Exploring substitutions in a nanobody against Alba

The target is the DNA/RNA-binding protein Alba from Candidatus Bathyarchaeota archaeon.

Target sequence: MAESQAGEKPIEKPRPPIPPNTILIGKKPLMSYATAVMMHFHSGAKELTIKARGRAISRAVDVVEVVRRRFFAGKIDVKNVAIGTETVGGGEDVRNVSTIEIQLELKE

Starting nanobody, numbered sequentially along the chain: QVQLVESGGGLVRTGGSLRLSCAASGSTNKLYIFKWYRQAPGLQREWIATIFGKRIRLYASSVEGRFTGSRENEETVYLYLNNLEPEDTAVYYCEVFDLLEEREYWGQGTQVTVSS

Co-folded model of the target and the binder:
Amino acid sequence: MAESQAGEKPIEKPRPPIPPNTILIGKKPLMSYATAVMMHFHSGAKELTIKARGRAISRAVDVVEVVRRRFFAGKIDVKNVAIGTETVGGGEDVRNVSTIEIQLELKE
Amino acid sequence: QVQLVESGGGLVRTGGSLRLSCAASGSTNKLYIFKWYRQAPGLQREWIATIFGKRIRLYASSVEGRFTGSRENEETVYLYLNNLEPEDTAVYYCEVFDLLEEREYWGQGTQVTVSS
């Protein structure tokens, strides 16, 4: 979930639940997300989707590469990478933001 | 904070088998990634296996099919070395990465010697 909220600003609507087998990359430290990825696979899962938008896209790629190279010795598949656009914001402050979805799957 | 004890090394003939163990202690959190490495005299340390959670068992191609990792519990793993050859002679090291503390720890190593 979001790392922090703006201090004096009104609280926005709660975000929708994260789908199963999905991690949304935000503003937390890189290793916080890498740990979440590893916890997901620790539980016995075979696949995972990493999602990010805007500036978090670079961090999402970094998370995937740290996990793949440091913890899996290159033995996890990047099954699919999808890019797109999402409309965000509310009221008069609507804008388009780039998105990425990276699908990981355990080999063997 | 985490202490590692490797054991199970020794002298064995070509074609023989050994079981190495790595036991981690001293941490209150037990989300460990276990890795095995080996180092023969004069060579670089070589990654040979990774053991994590219920399903993750990864092996270097040099040992795949002959070495098998297993997890007894959150703190202890084994590496079964089968069909050993003289080229497998090395000091075998266990490394643990504690995911929650983001720290790695190394054992002192256990010698495996494979003779004629």

All structures and binding effects here are computed predictions, and none has been measured.

Problem: Give a verdict on the nanobody mutant Gly53→Lys/Leu99→Phe: tighter, looser or the same binding?

Solution: Looser, by prediction. In the parent sequence, the best design so far, Gly53 grazes target His42 and Leu99 rests against target Thr35, Met38 and Phe71. Larger side chains may crowd this helix, but the mutant cannot be placed reliably, and neither substitution can be singled out.

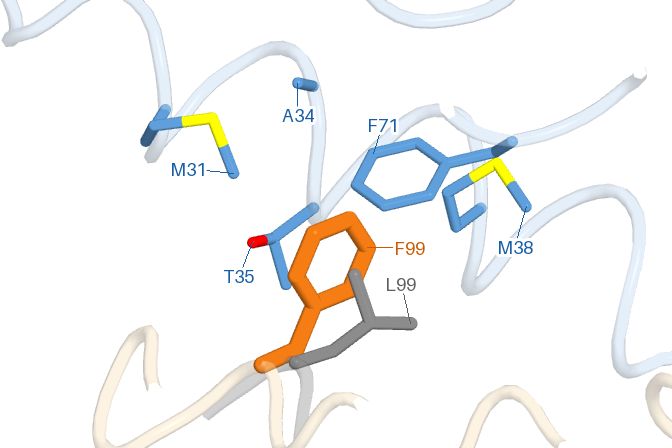
Leu99→Phe overlaid on the parent pose, with the old side chain gray, the new one orange and target residues, including Thr35, Met38 and Phe71, blue. The close-ups each come from a single predicted structure, whose polar contacts are dashed; the text goes by what most predictions agree on, which may be fewer bonds.

Problem: How does Leu31→Trp affect the bound state?

Solution: The modelled bound state is strongly destabilised. Leu31, in CDR1, lies against target Met39 and His42. No dependable pose emerges for tryptophan, whose double ring may be too large here.

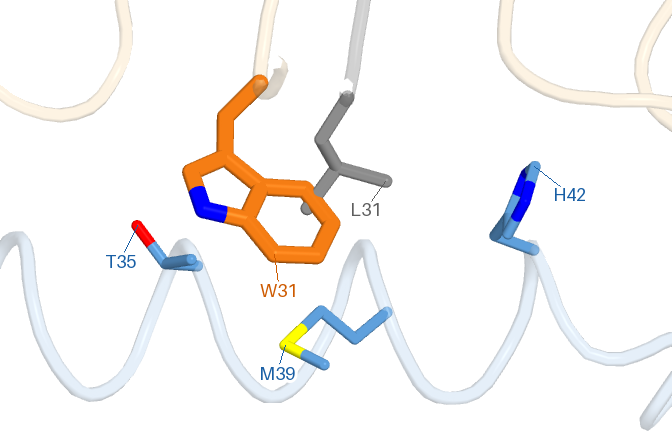
Leu31→Trp beside target Thr35, Met39 and His42.

Problem: True or false: relative to the parent sequence, Ile56→Trp would favor binding.

Solution: False; it is predicted to disfavor binding heavily. Ile56, in CDR2, nestles against target Phe41 and Phe72. Tryptophan plausibly overfills that space, although its placement is uncertain.

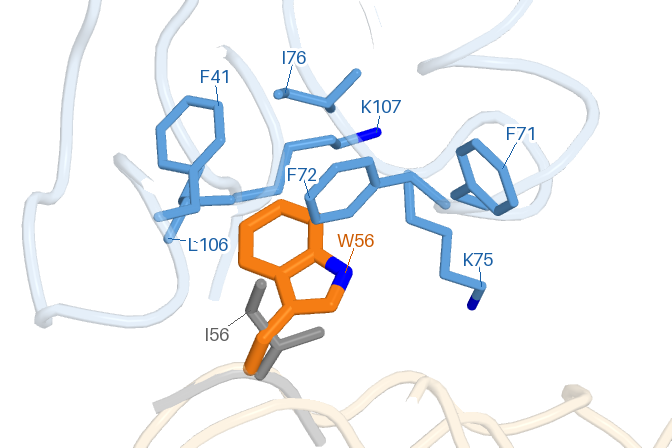
Ile56→Trp overlaid on the parent pose, near target Phe41, Phe72 and Leu106.

Problem: Does Tyr59→His improve recognition of the target?

Solution: No, predicted recognition worsens. Tyr59 hydrogen-bonds to target Lys75 through its own backbone, which histidine could also do. With no trustworthy mutant pose, the contacts leave the loss unexplained.

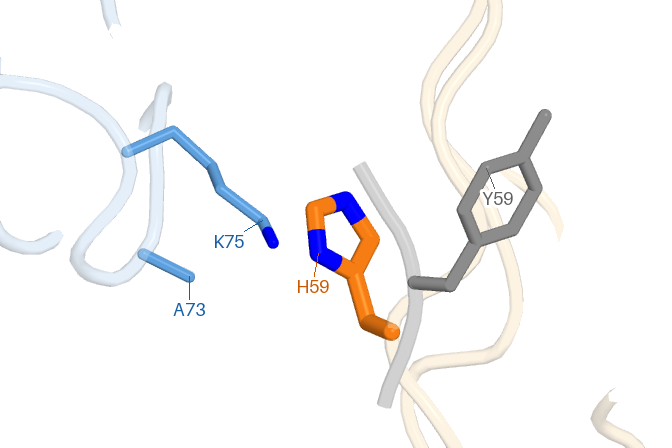
Tyr59→His beside target Ala73 and Lys75.

Problem: Does binding survive Thr50→Leu intact?

Solution: Yes, and it is predicted to improve. Thr50, in CDR2, only brushes target Phe71, whereas leucine packs against target Phe72. Binder Lys35 also gains a hydrogen bond to the backbone of target Phe71. A longer, nonpolar side chain probably suits this aromatic patch better than a small hydroxyl-bearing one. Leu50 joins the parent sequence.

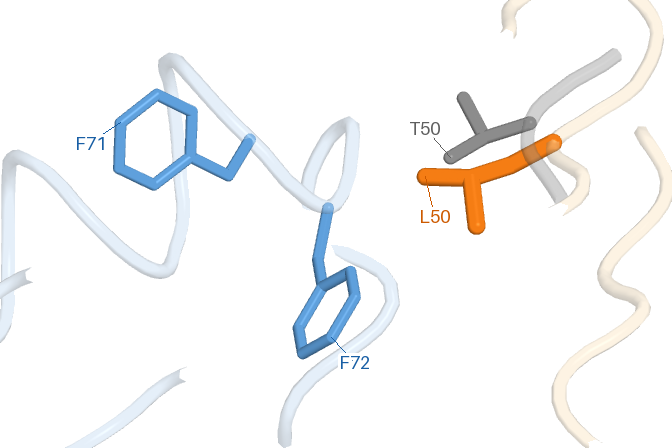
Thr50→Leu beside target Phe71 and Phe72.

Problem: Does the Phe52→Gln/Leu58→Tyr mutant bind less well than the parent sequence?

Solution: Yes, far less well in the prediction. Phe52 contacts target Met38, His42 and Phe72, while Leu58 meets target Phe72 and Lys75. The mutant's pose is unresolved; polar glutamine may sacrifice hydrophobic packing, or tyrosine may be too bulky.

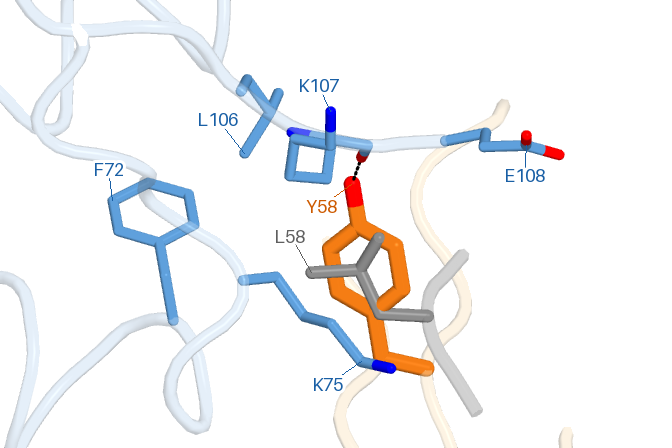
Leu58→Tyr beside target Phe72, Lys75 and Glu108.

Problem: Is binding tighter, looser or the same with Leu31→Phe/Arg55→Lys?

Solution: About the same, as computed. Phenylalanine keeps leucine's contacts with target Met39 and His42. Arg55 only skims target Ser43 and Gly44, and lysine finds no lasting partner. Little changes at the interface, and the parent sequence stays.

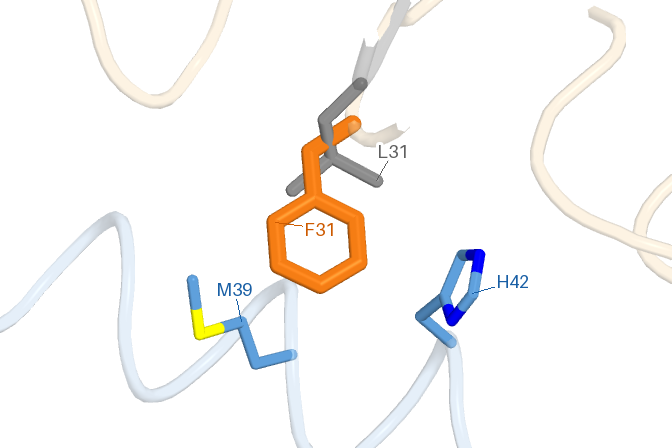
Leu31→Phe beside target Met39 and His42.

Problem: How would you characterise the impact of Ile33→Arg/Gly53→Phe on the bound state?

Solution: It is predicted to be greatly destabilised. Ile33 sits against target Met38 and Phe71, and Gly53 lightly touches target His42. No reliable pose results. Burying a charge in that nonpolar patch could be costly, as could replacing glycine with a large ring.

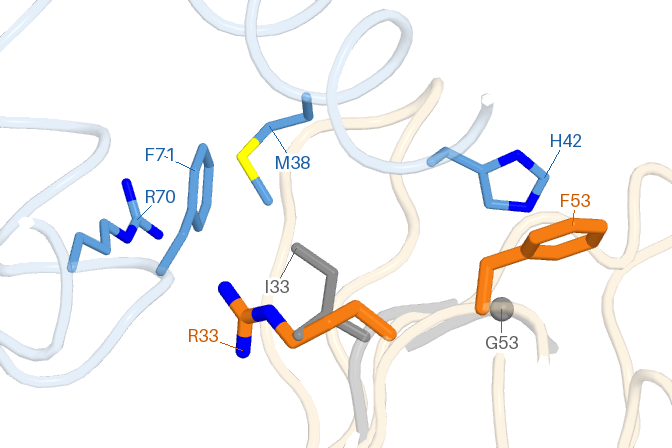
Ile33→Arg/Gly53→Phe overlaid on the parent pose, near target Met38, His42 and Phe71.

Problem: True or false: Phe52→Tyr would favor binding.

Solution: False; computed binding falls sharply. Phe52 lies among target Met38, His42 and Phe72. The mutant cannot be positioned with confidence, but tyrosine adds only a hydroxyl, suggesting that this site lacks room or a hydrogen-bond partner for it.

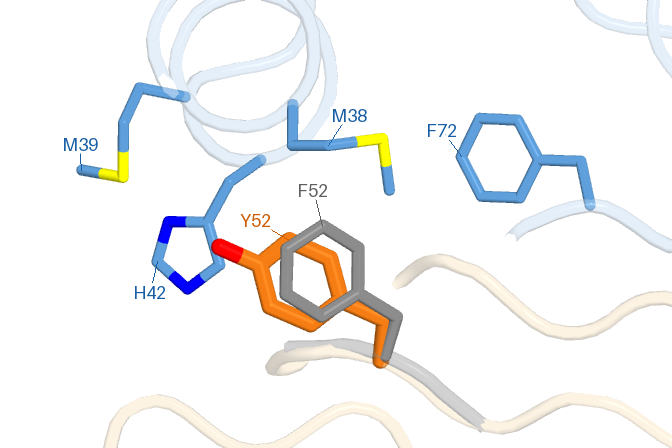
Phe52→Tyr overlaid on the parent pose, near target Met38, His42 and Phe72.

Problem: Does Tyr59→Asp confer improved recognition?

Solution: No, modelled recognition becomes much worse. The backbone hydrogen bond from Tyr59 to target Lys75 again offers no explanation, and the new pose is uncertain. Since histidine also fares poorly, tyrosine may support the nanobody's local shape.

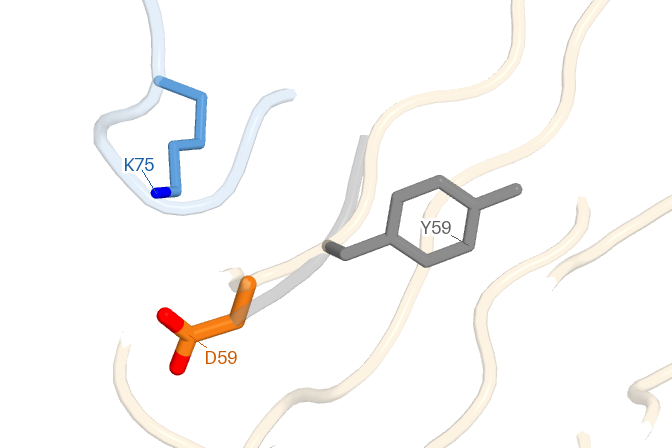
Tyr59→Asp overlaid on the parent pose, near target Lys75.

Problem: Does binding survive Arg55→Lys/Phe97→Leu intact?

Solution: No, it is expected to weaken. Phe97, in CDR3, spans target Met31, Arg70 and Phe71, while leucine reaches only Phe71. Lys55, like arginine, hardly touches target Gly44. Lost ring packing is the likelier cause, though neither substitution is tested alone.

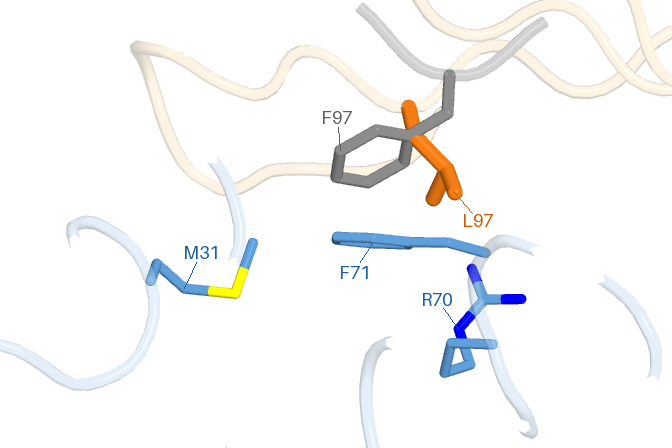
Phe97→Leu beside target Met31, Arg70 and Phe71.

Problem: Does the Ile33→Met/Phe52→Leu mutant bind less well than the parent sequence?

Solution: No, it is predicted to bind better. Met33 keeps target Met38 and Phe71 and extends to Phe72. Leu52 retains target His42 and Phe72 while trading Met38 for Phe41. Flexible methionine and smaller leucine may fit this hydrophobic surface better together.

Other contacts shift too. Binder Phe97 exchanges target Met31 and Arg70 for Met38, binder Leu99 gains target Met39 and His42, and binder Ile56 leaves target Phe72. Both substitutions are carried forward.

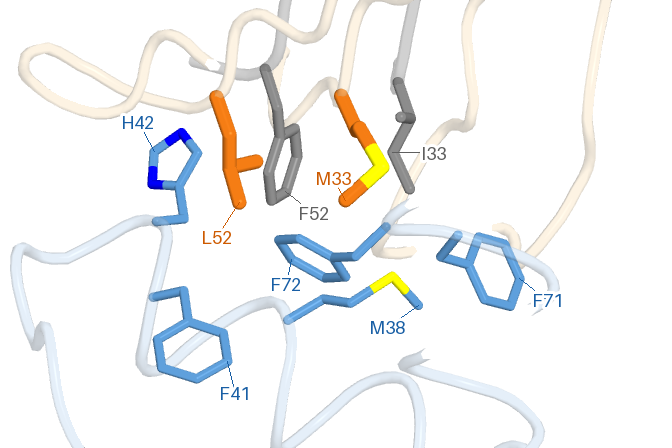
Ile33→Met/Phe52→Leu beside target Met38, Phe41, His42, Phe71 and Phe72.

Problem: Give a verdict on Leu31→Ile: tighter, looser or the same?

Solution: Looser, in the model. Leu31 leans on target His42, but isoleucine holds no steady contact. Binder Leu52 also loses target Phe41, and binder Leu99 loses target His42. Branching nearer the backbone may shorten the side chain's reach and disturb nearby packing.

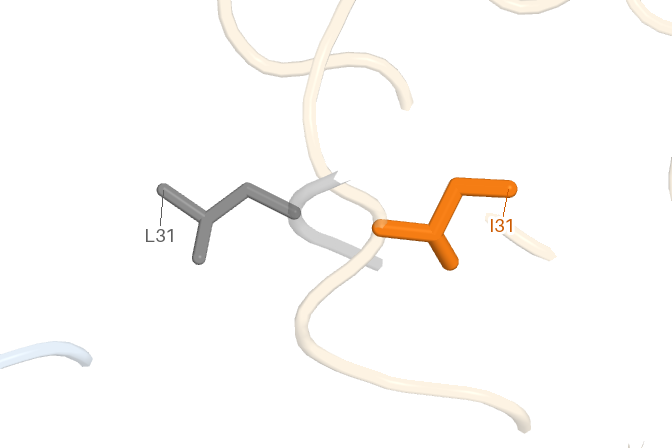
Leu31→Ile, with the parent nanobody overlaid on the mutant pose.

Problem: What does Leu31→Met/Leu99→Ile/Glu102→His do to the bound state?

Solution: The computed bound state is stabilised. Binder Met31 still meets target His42, while Ile99 keeps target Met38 but gives up Met39 and His42. His102 preserves glutamate's contact with target Met31 and hydrogen bond to target Thr35, and binder Leu58 gains target Glu108. These contacts do not clearly explain the gain, and all three substitutions enter the parent sequence without individual credit.

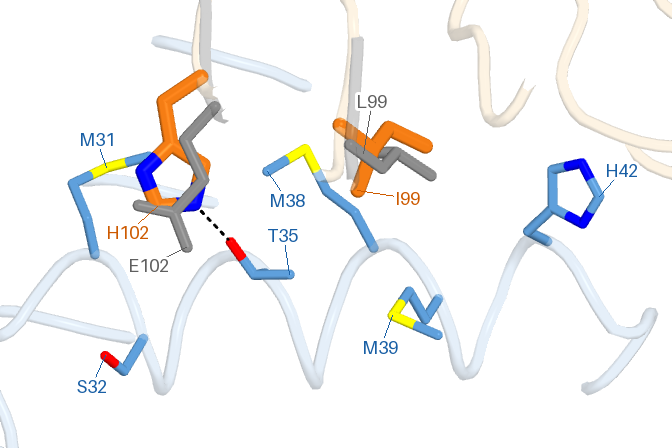
Leu99→Ile/Glu102→His beside target Met31, Thr35 and Met38.

Problem: True or false: Ile56→Met would favor binding.

Solution: False; it strongly disfavors predicted binding. Ile56 now rests on target Lys46 and Leu106. Methionine keeps Leu106, loses Lys46 and reaches target Phe41 and Phe72. That apparently suitable packing does not explain the drop; perhaps isoleucine's rigid branching matters.

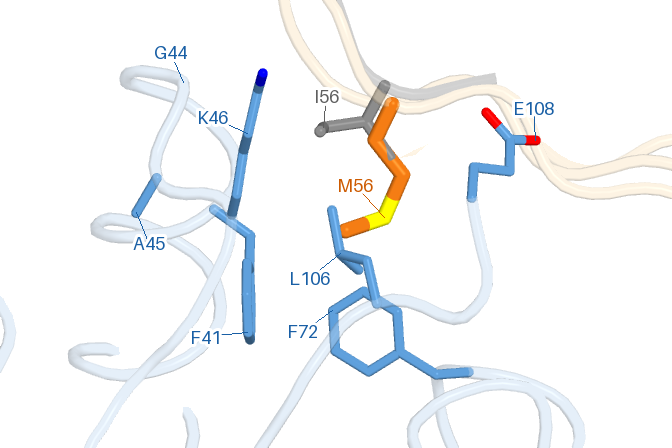
Ile56→Met beside target Phe41, Lys46, Phe72 and Leu106.

Problem: Does Phe97→Glu/Ile99→Pro/Leu100→Trp improve recognition?

Solution: No, predicted recognition worsens greatly. In CDR3, Phe97 covers target Met38 and Phe71, Ile99 meets target Met38, and Leu100 meets target Met39. The mutant has no convincing pose. Added charge, a constrained backbone or extra bulk could each disrupt this nonpolar packing.

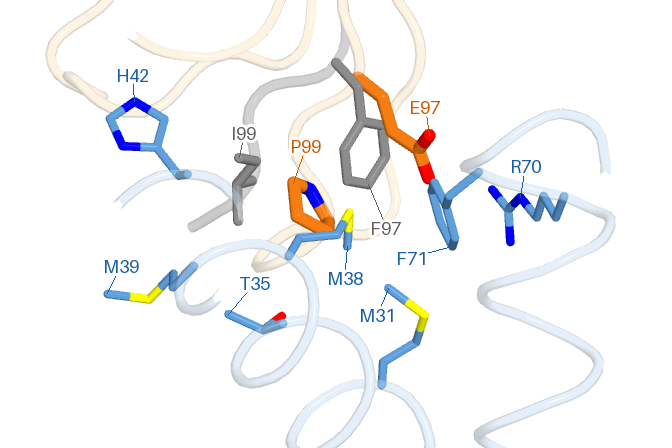
Phe97→Glu/Ile99→Pro overlaid on the parent pose, near target Met38, Met39 and Phe71.

Problem: Does binding survive Leu52→Ile/Gly53→Pro/Tyr59→Ala intact?

Solution: No, modelled binding weakens severely. Leu52 contacts target Phe41, His42 and Phe72, Gly53 grazes target His42, and the Tyr59 backbone bonds to target Lys75. The mutant's placement is unclear. Altered branching or proline may distort CDR2, and losing tyrosine is already unfavorable in other mutants.

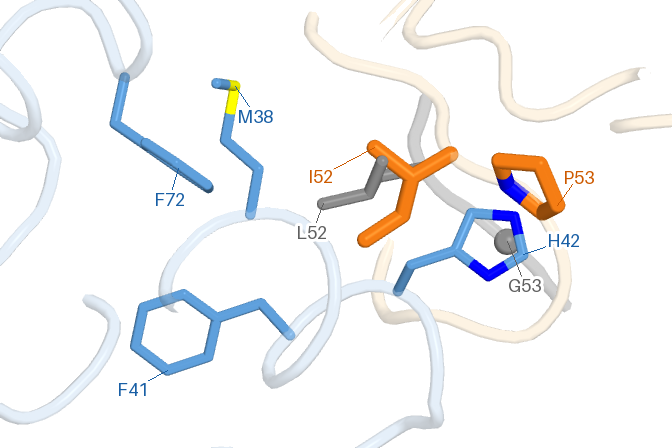
Leu52→Ile/Gly53→Pro overlaid on the parent pose, near target Phe41, His42 and Phe72.

Problem: Does the Ile56→Leu/His102→Val mutant bind less well than the parent sequence?

Solution: Yes, it is expected to bind less well. Leu56 keeps target Leu106 but swaps Lys46 for Glu108. Val102 touches target Met31 and Thr35 but cannot supply histidine's hydrogen bond. Binder Ile99 gains target Met39, while binder Arg55 loses target Gly44. The missing bond or the changed shape at position 56 could be responsible.

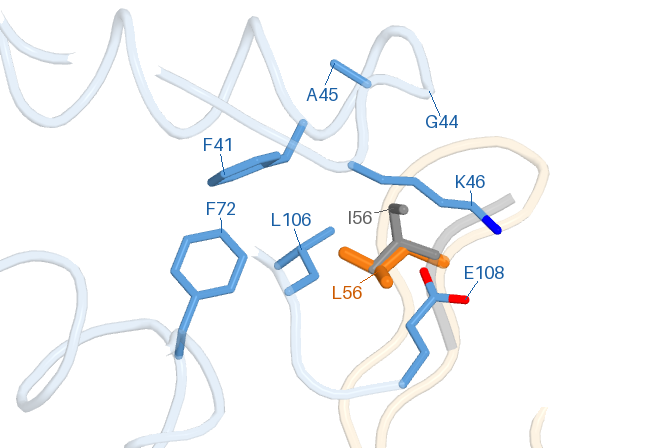
Ile56→Leu beside target Lys46, Leu106 and Glu108.

The best design carries Leu31→Met/Ile33→Met/Thr50→Leu/Phe52→Leu/Leu99→Ile/Glu102→His and is predicted to bind far better than the start, with a confidently modelled interface.

Final sequence: QVQLVESGGGLVRTGGSLRLSCAASGSTNKMYMFKWYRQAPGLQREWIALILGKRIRLYASSVEGRFTGSRENEETVYLYLNNLEPEDTAVYYCEVFDILEHREYWGQGTQVTVSS

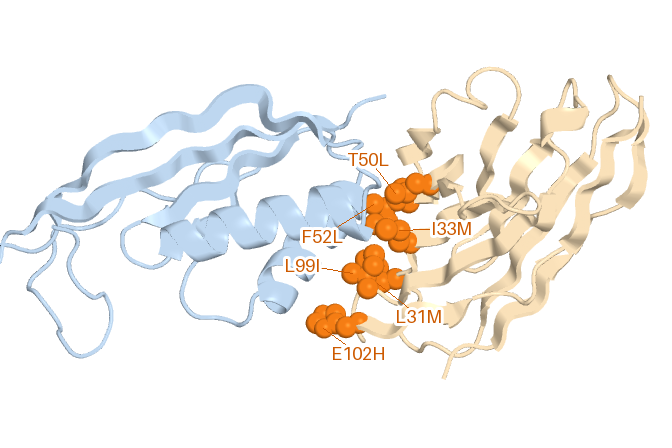
The final complex, with the target pale blue, the nanobody pale orange and side chains that differ from the start as orange spheres.

The predictions favor fitted nonpolar side chains over target Met38, Phe41, His42, Phe71 and Phe72: methionine at binder position 33, leucine at 50 and 52, phenylalanine at 97, and isoleucine or leucine at 99. Around these, they favor isoleucine at 56, and methionine, leucine or phenylalanine at 31. Binder Trp47, Leu58 and Leu100 add further packing. The favored design also keeps hydrogen bonds from binder Lys35 to the backbone of target Arg70 and Phe71, from the binder Tyr59 backbone to target Lys75, and from binder His102 to target Thr35.

On the binder, the predictions disfavor tryptophan or isoleucine at 31, tyrosine at 52, tryptophan or methionine at 56, and the tested replacements of Tyr59. Charge at 33 or 97 and replacement of Gly53 also look unfavorable, although that evidence comes only from combined substitutions.